Engineer: The target is a FecR protein domain-containing protein from Candidatus Lambdaproteobacteria: MRQLLTAFFGLVVTAQSVFAAPKIATLVLLDPVVQVIRSGKVLDIHKQETEIFGSDRIETGPEGKAKLAFENGDVVYLGPNSAVDLSAEQGKEAMKIDLNLTGKLRALVNRRPDRSFQVRTVNAVVGVKGTDFVVEEAASQTRVATFNGLVALASAQNGQSVDVPAGKQGAISPSGEVMPLTEIAGDILSGVEIAGKKLSIEEAAGSKVAP

The starting binder is a nanobody: QVQLVESGGGLVQAGGSLRLSCAVSGRTSDIRTYGWFRQAPGKEREFVAGINVAVDRTYVADSAKGRFTISRDNAKNSVYLQMDSLKPEDTALYYCAAVERSTGTYGFRPEDFYYWGQGTQVTVSS

A model of the two together, with the target as the first chain:
């Protein structure tokens, strides 16, 4: 029979989204203006915690704040007026987690070789290995502030890149240009503050690992 | 410190395929980008494809889009260029190149790369 009728209907997309996307995180509502969109539909969220699967989208309103606690031990805080599209797949050596961000997030990512964690914005790709950092996208500008570790910041347009070490901030301009590193802006933590100083995710998770 | 050795070049008919390999040895933990470049007789060395391993992204020159694919195998310390739908215009000496992480801004120009292989010849007959 002709390929047209069987290959392209929504069944393929719907089946793959529901079945191929394992649970990857637990969403914790820090403020209640938070939505989860799954397979194009807004979920009816009644609980403080919600299971999150690959290909889910999380949106926060003007006073919305959320925490994503990932199965691999990584933690992401999503600030107000933000959205993230998740993509997760099990690779050969590591689980690959991609977050497509509008707005602001803060991530605490472990220094483990069995993980690949990236944040993408409209004009930048942010690659990390064992870091505490903030990414903010606003008006097609991307800013990255590194609090611990080393963050790779690359322009999605031209592939230029820079490494952003702890204590520094990098940016990709709306035109896709890599800007010179600066000191961390005082406002970068707004909306993504974490109460008190915390141990790294790896240090905290280490007490749970069996010998 | 880092050595690059290309292989897999040769003579191929137009429309055919060829896979180039770049064996990477030495201290590679600080490499941020691998690239493939080519130089035809009488022409400047030009970018073909690159992979930024720090952000796990690939880039392909417009002349090669849809035909060439760069990939990397960590276990084998190798970088590959799969070349499909080859044209006589693809005839050139192909080089593997690499550059380390730095806080400076960098892209895909030949001067952005520090380590270079010896090159492998690709000849596409019509």
């Amino acid at each position: 029979m002709r390929q047209l009728l069987t290959a392209f209907f929504g069944l393929v997309v719907t089946a793959q989204s529901v079945f191929a996307a394992p649970k990857i995180a637990t969403l914790v509502l820090l403020d209640p203006v938070v939505q989860v969109i799954r397979s194009g539909k807004v979920l009816d969220i009644h609980k403080q915690e919600t299971e999150i699967f690959g290909s889910d989208r999380i949106e926060t309103g003007p006073e919305g704040k959320a925490k994503l606690a990932f199965e691999n031990g990584d933690v992401v805080y999503l600030g107000p007026n933000s959205a993230v599209d998740l993509s997760a797949e099990q690779g050969k050596e590591a689980m690959k987690i991609d977050l497509n961000l509008t707005g602001k997030l803060r991530a605490l990512v472990n220094r483990r070789p069995d993980r690949s964690f990236q944040v993408r914005t409209v004009n930048a790709v942010v690659g990390v290995k064992g870091t505490d950092f903030v990414v903010e996208e606003a008006a097609s500008q991307t800013r990255v502030a590194t609090f611990n570790g080393l963050v790779a910041l690359a322009s999605a347009q031209n592939g230029q890149s820079v490494d952003v070490p702890a204590g520094k901030q990098g940016a990709i301009s709306p035109s896709g240009e890599v800007m010179p590193l600066t000191e961390i802006a005082g406002d970068i933590l707004s909306g993504v503050e974490i109460a008190g100083k915390k141990l790294s995710i790896e240090e905290a998770a280490g007490s749970k690992v069996a010998p | 410190q880092v050595q690059l050795v290309e292989s897999g070049g040769g003579l191929v008919q137009a429309g055919g395929s060829l896979r180039l390999s770049c064996a990477v040895s030495g201290r590679t933990s600080d490499i941020r980008t691998y690239g493939w470049f080519r130089q035809a007789p009488g022409k400047e060395r030009e970018f073909v494809a690159g992979i930024n391993v720090a952000v796990d992204r690939t880039y392909v020159a417009d002349s090669a889009k849809g035909r060439f694919t760069i990939s990397r195998d960590n276990a084998k310390n190798s970088v590959y260029l799969q070349m499909d739908s080859l044209k006589p215009e693809d005839t050139a000496l192909y080089y593997c190149a690499a550059v380390e992480r730095s806080t400076g801004t960098y892209g895909f120009r030949p001067e952005d790369f520090y380590y270079w292989g010896q090159g492998t010849q690709v000849t596409v007959s019509s």

Analyst: All structures and binding outcomes here are computed predictions, not measurements.

Engineer: Numbering sequentially along each chain, is the binder swap D56T bad news for binding?

Analyst: Yes, predicted binding suffers. D56, in CDR2, forms a salt bridge with target K96, and the threonine variant has no reliable placement on the target. Losing the negative charge is a plausible cause. The starting design remains the parent.

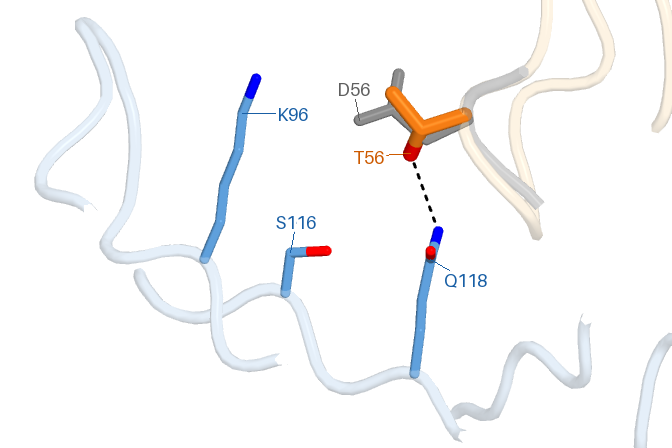
D56T is shown near target K96 and Q118, with the old side chain gray, the new one orange and target residues blue. Only one of the repeated predictions is pictured each time, with dashes for its possible hydrogen bonds; a bond that most other predictions lack is treated as absent in the text.

Engineer: Does the Y106S/G107F variant enhance binding?

Analyst: Yes, it enhances predicted binding and becomes the parent. In CDR3, S106 keeps the backbone-to-backbone hydrogen bond with target S161 but gives up tyrosine's packing and additional hydrogen bond there. F107 rests against target Q160, which glycine only grazed. The tyrosine ring seems dispensable, though neither swap can take the credit alone.

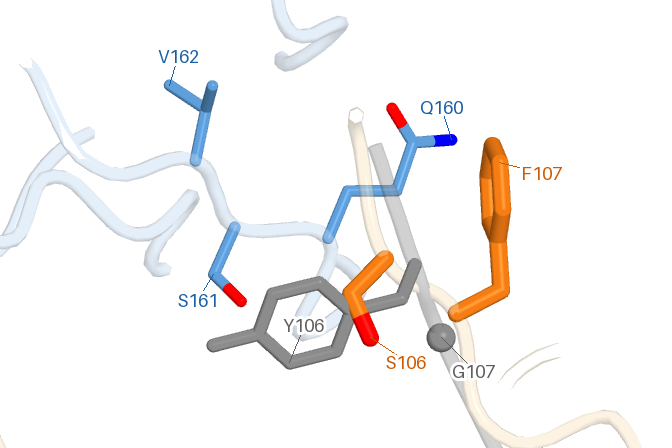
Y106S/G107F is shown beside target Q160, S161 and V162.

Engineer: Does D56E/R101K reduce affinity for the target?

Analyst: Yes, computed affinity drops sharply, so the parent stays. Binder D56 pairs with target K96, while R101 in CDR3 packs against target L150 and D163, hydrogen-bonding to the former's backbone and forming a salt bridge with the latter. The variant's binding position is uncertain. Both swaps preserve charge, so reach or shape probably matters at one or both sites.

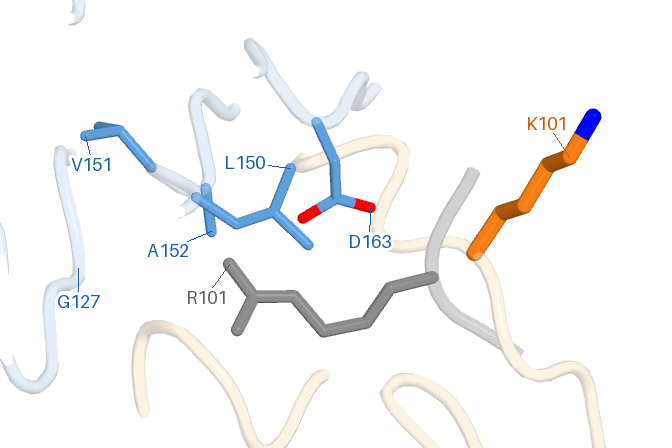
R101K is overlaid on the parent's pose near target L150 and D163.

Engineer: Is F108E harmful or helpful?

Analyst: Very harmful, by the prediction, and it is dropped. F108 in CDR3 lies against target G159, whereas glutamate yields no convincing complex. Glycine leaves backbone exposed for a nonpolar group to cover, and a carboxylate there may lose water without gaining a partner.

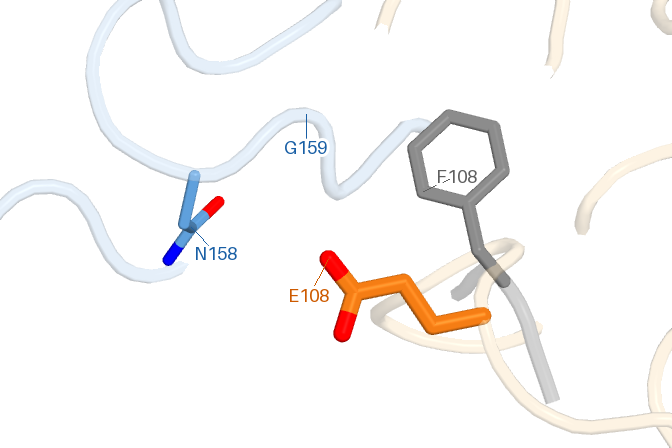
F108E is overlaid on the parent's pose beside target N158 and G159.

Engineer: Does R32F/G104Y spell trouble for binding?

Analyst: Yes, modelled binding suffers badly, and the parent stands. R32 in CDR1 forms a salt bridge with target D163, which phenylalanine cannot do. G104 in CDR3 just brushes target S161 and V162, where tyrosine may not fit. Either could explain why the variant has no dependable placement.

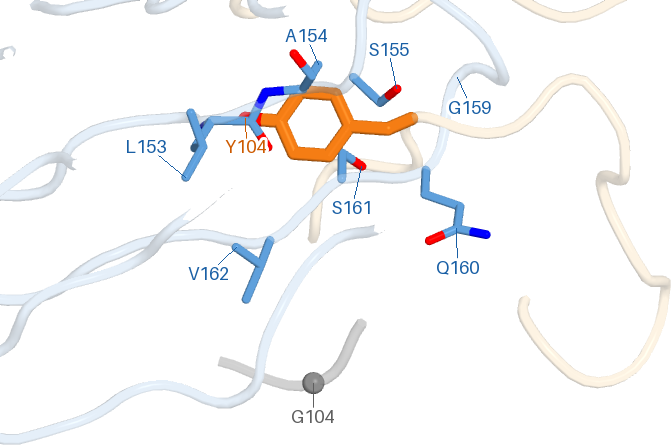
G104Y is overlaid on the parent's pose near target S161 and V162.

Engineer: Does G104V/S106L improve binding?

Analyst: No, it greatly reduces predicted binding and is discarded. In the parent, G104 skims target S161 and V162, and S106 pairs with the backbone of that same S161. The variant's contacts are unresolved. Added bulk at either position, or the loss of glycine's flexibility, might disturb the loop's fit along this target strand.

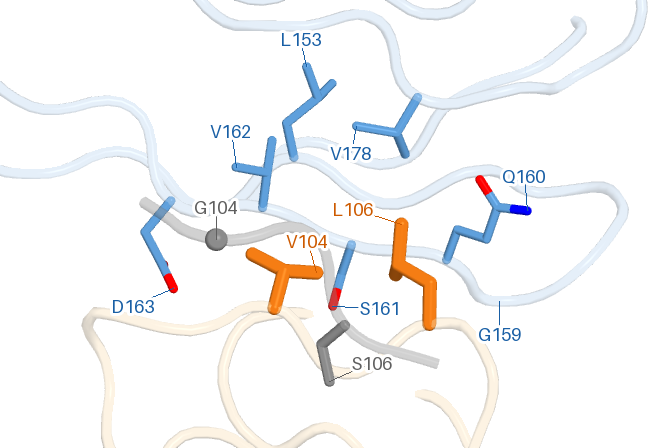
G104V/S106L is overlaid on the parent's pose along target Q160, S161 and V162.

Engineer: Does R101W lower affinity?

Analyst: Yes, expected affinity falls steeply, so R101 stays. No trustworthy complex emerges with tryptophan. Its ring could in principle cover target L150, but it cannot replace arginine's salt bridge with target D163. This site seems to suit a flexible, positively charged side chain.

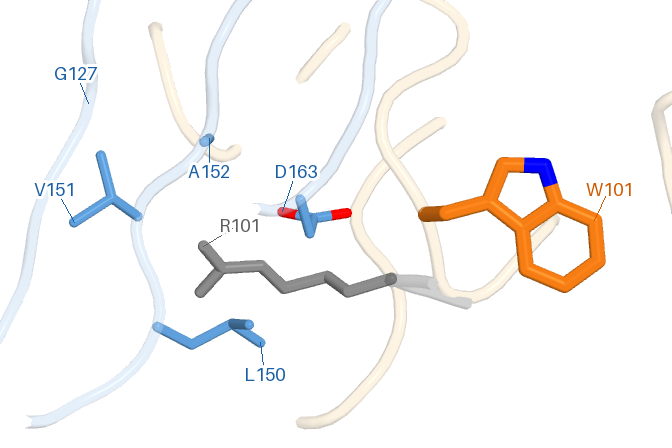
R101W is overlaid on the parent's pose near target L150 and D163.

Engineer: Does S106T hurt or help?

Analyst: Neither, apparently: predicted binding is about level, and the parent keeps serine. Threonine makes the same backbone hydrogen bond with target S161, which may be why either small residue serves. Binder R32 gains packing against target S161 and V162, and binder Y59 against target N158, without a clear benefit.

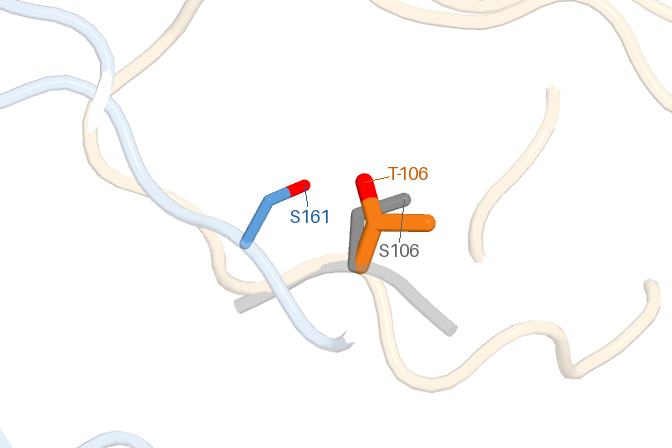
S106T is shown beside target S161.

Engineer: Is T105V/F108L bad news for binding?

Analyst: No, good news: predicted binding rises greatly, making this the parent. In CDR3, T105 touches target V178, while V105 contacts both V178 and V162. Trading a hydroxyl for a methyl plausibly suits that nonpolar patch. L108 covers target G159 as phenylalanine did.

Elsewhere, binder R57 gains a hydrogen bond to the backbone of target A156, and binder Y59 meets target N158. Binder D56 loses its salt bridge with target K96, so that pairing is evidently not always required. The two swaps' contributions cannot be separated.

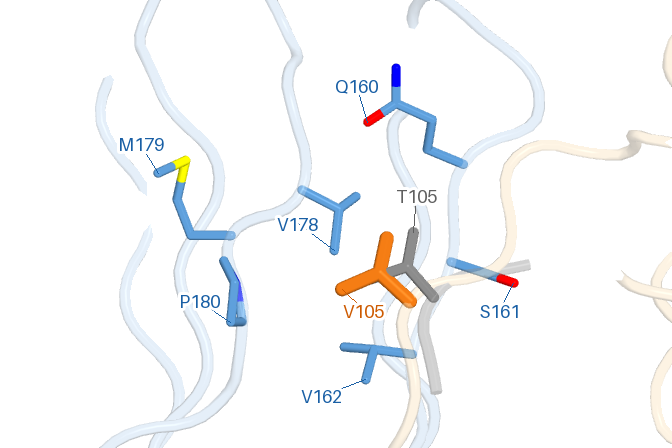
T105V is shown near target V162 and V178.

Engineer: Does the N52R variant strengthen binding?

Analyst: No, modelled binding is far weaker, and N52 is retained. This CDR2 asparagine makes only glancing contact with target A154 and S161, yet arginine leaves the binder without a credible placement. Lost contacts hardly explain that; perhaps the long, charged side chain lacks room.

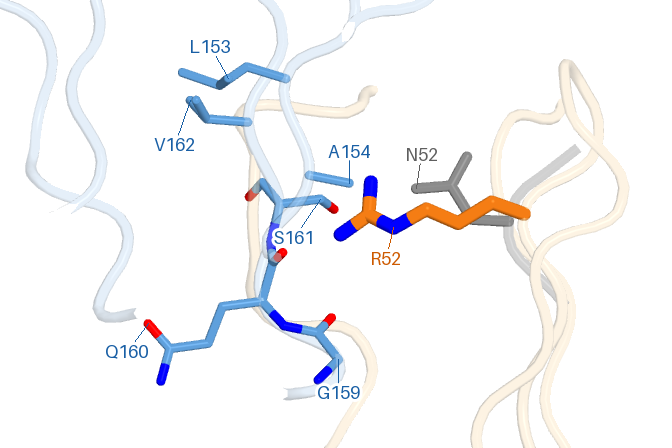
N52R is overlaid on the parent's pose near target A154 and S161.

Engineer: Does F107G reduce the binder's affinity?

Analyst: No, predicted affinity increases, and this reversion becomes the parent. Glycine gives up the ring's packing against target Q160 and only grazes it and G159. However, binder D56 regains its salt bridge with target K96, and binder R32 packs against target S161. Binder Y59 trades contact with target N158 for a hydrogen bond to the backbone of target S155.

Glycine may let the surrounding loops settle better. That hints that Y106S drove the earlier paired gain, although the background has since changed.

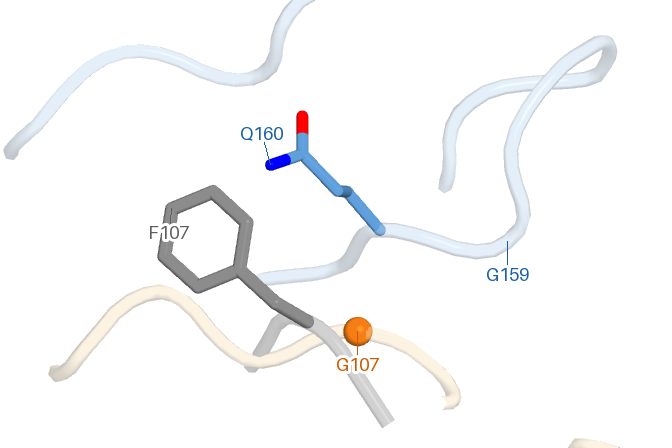
F107G is shown beside target G159 and Q160.

Engineer: Is Y59W/G107D helpful or harmful?

Analyst: Strongly harmful to computed binding, so the parent holds. Y59 in CDR2 lies against target G159 and hydrogen-bonds to the backbone of target S155. Tryptophan is larger and lacks its hydroxyl, while aspartate adds charge where G107 skirts target G159 and Q160. With the variant's position unresolved, either swap could be responsible.

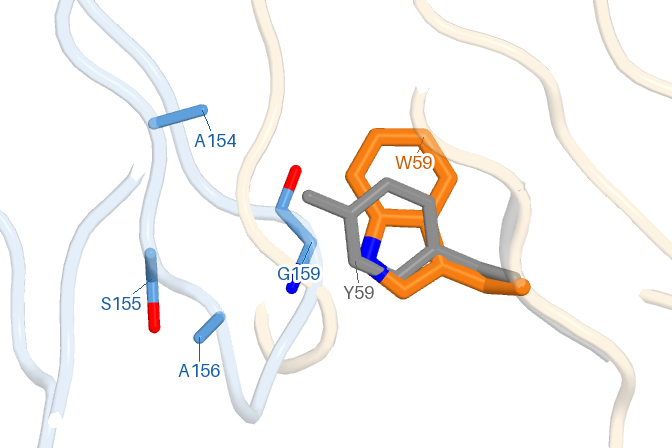
Y59W is overlaid on the parent's pose near target S155 and G159.

Engineer: Is S102L/T103Y a setback for binding?

Analyst: Yes, a large predicted setback, and neither swap is kept. In CDR3, S102 makes backbone hydrogen bonds with target D163, and T103 nestles against target P165 and L181. The variant lacks a reliable bound arrangement. Larger side chains may push this stretch out of register.

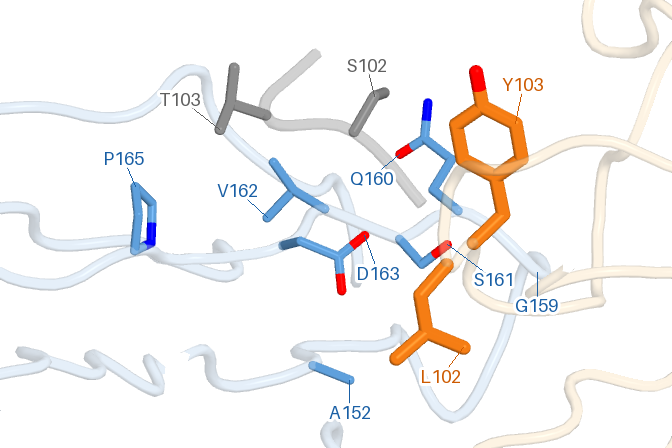
S102L/T103Y is overlaid on the parent's pose near target D163 and P165.

Engineer: Does D56S/R57N enhance binding?

Analyst: No, it sharply reduces expected binding, leaving the parent in place. Binder D56 pairs with target K96, while its neighbor R57 packs against target A156 and hydrogen-bonds to its backbone. Removing arginine might ease repulsion from nearby target R120, but the shorter, neutral pair probably sacrifices useful contacts. The variant's structure is too uncertain to say which.

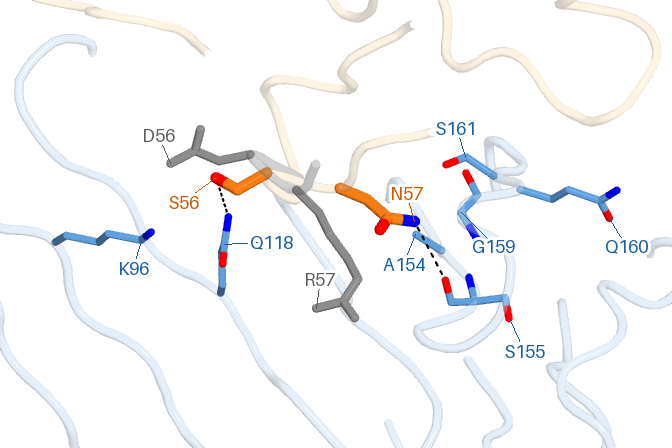
D56S/R57N is shown near target K96, Q118 and S155.

Engineer: Does V55T/R101P weaken affinity?

Analyst: Yes, predicted affinity plunges, and the variant, which has no convincing placement, is set aside. V55 in CDR2 sits against target V125, A152 and A154, with a backbone hydrogen bond to target Q118. Threonine would bring a hydroxyl to that nonpolar patch. Proline removes R101's salt bridge with target D163 and constrains the backbone. Either swap could account for the loss.

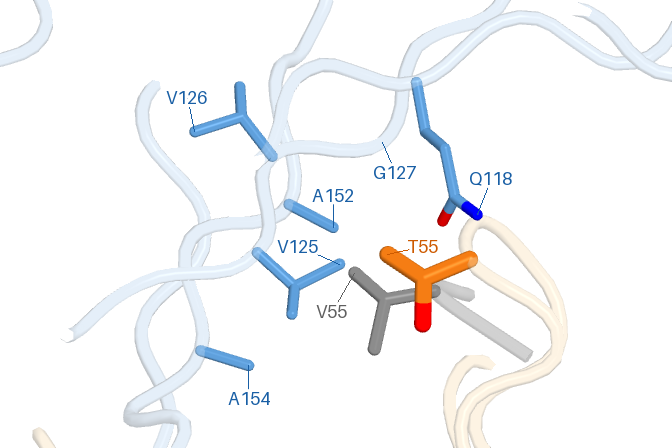
V55T is shown near target Q118, V125, A152 and A154.

Engineer: Which design is best overall?

Analyst: The one carrying T105V/Y106S/F108L, predicted to bind far better than the start, with a confidently modelled interface: QVQLVESGGGLVQAGGSLRLSCAVSGRTSDIRTYGWFRQAPGKEREFVAGINVAVDRTYVADSAKGRFTISRDNAKNSVYLQMDSLKPEDTALYYCAAVERSTGVSGLRPEDFYYWGQGTQVTVSS

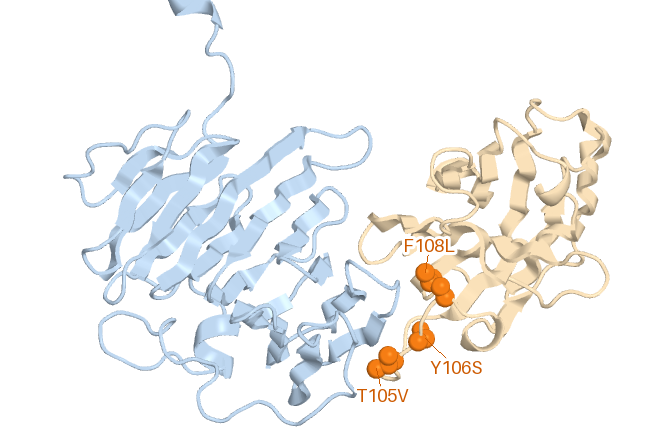
The whole final complex shows the target in pale blue and the binder in pale orange, with side chains that differ from the start as orange spheres.

Engineer: What does this target want from a binder?

Analyst: The predictions favor a CDR3 that follows the target's strand, with binder S102 and S106 pairing backbone to backbone with target D163 and S161. Compact residues suit this loop: T103, glycines at 104 and 107, and serine or threonine at 106. Nonpolar binder residues supply packing, with V55 on the patch around target V125, V105 on target V162 and V178, and L108 over target G159.

Around these, the favored design pairs binder R32 and R101 with target D163, and binder D56 with target K96, while binder R57 and Y59 hydrogen-bond to target backbone. The predictions argue against arginine at binder position 52, threonine at 56, tryptophan at 101 and glutamate at 108. Extra bulk at 102 to 104 also looks risky, though that evidence comes only from paired swaps.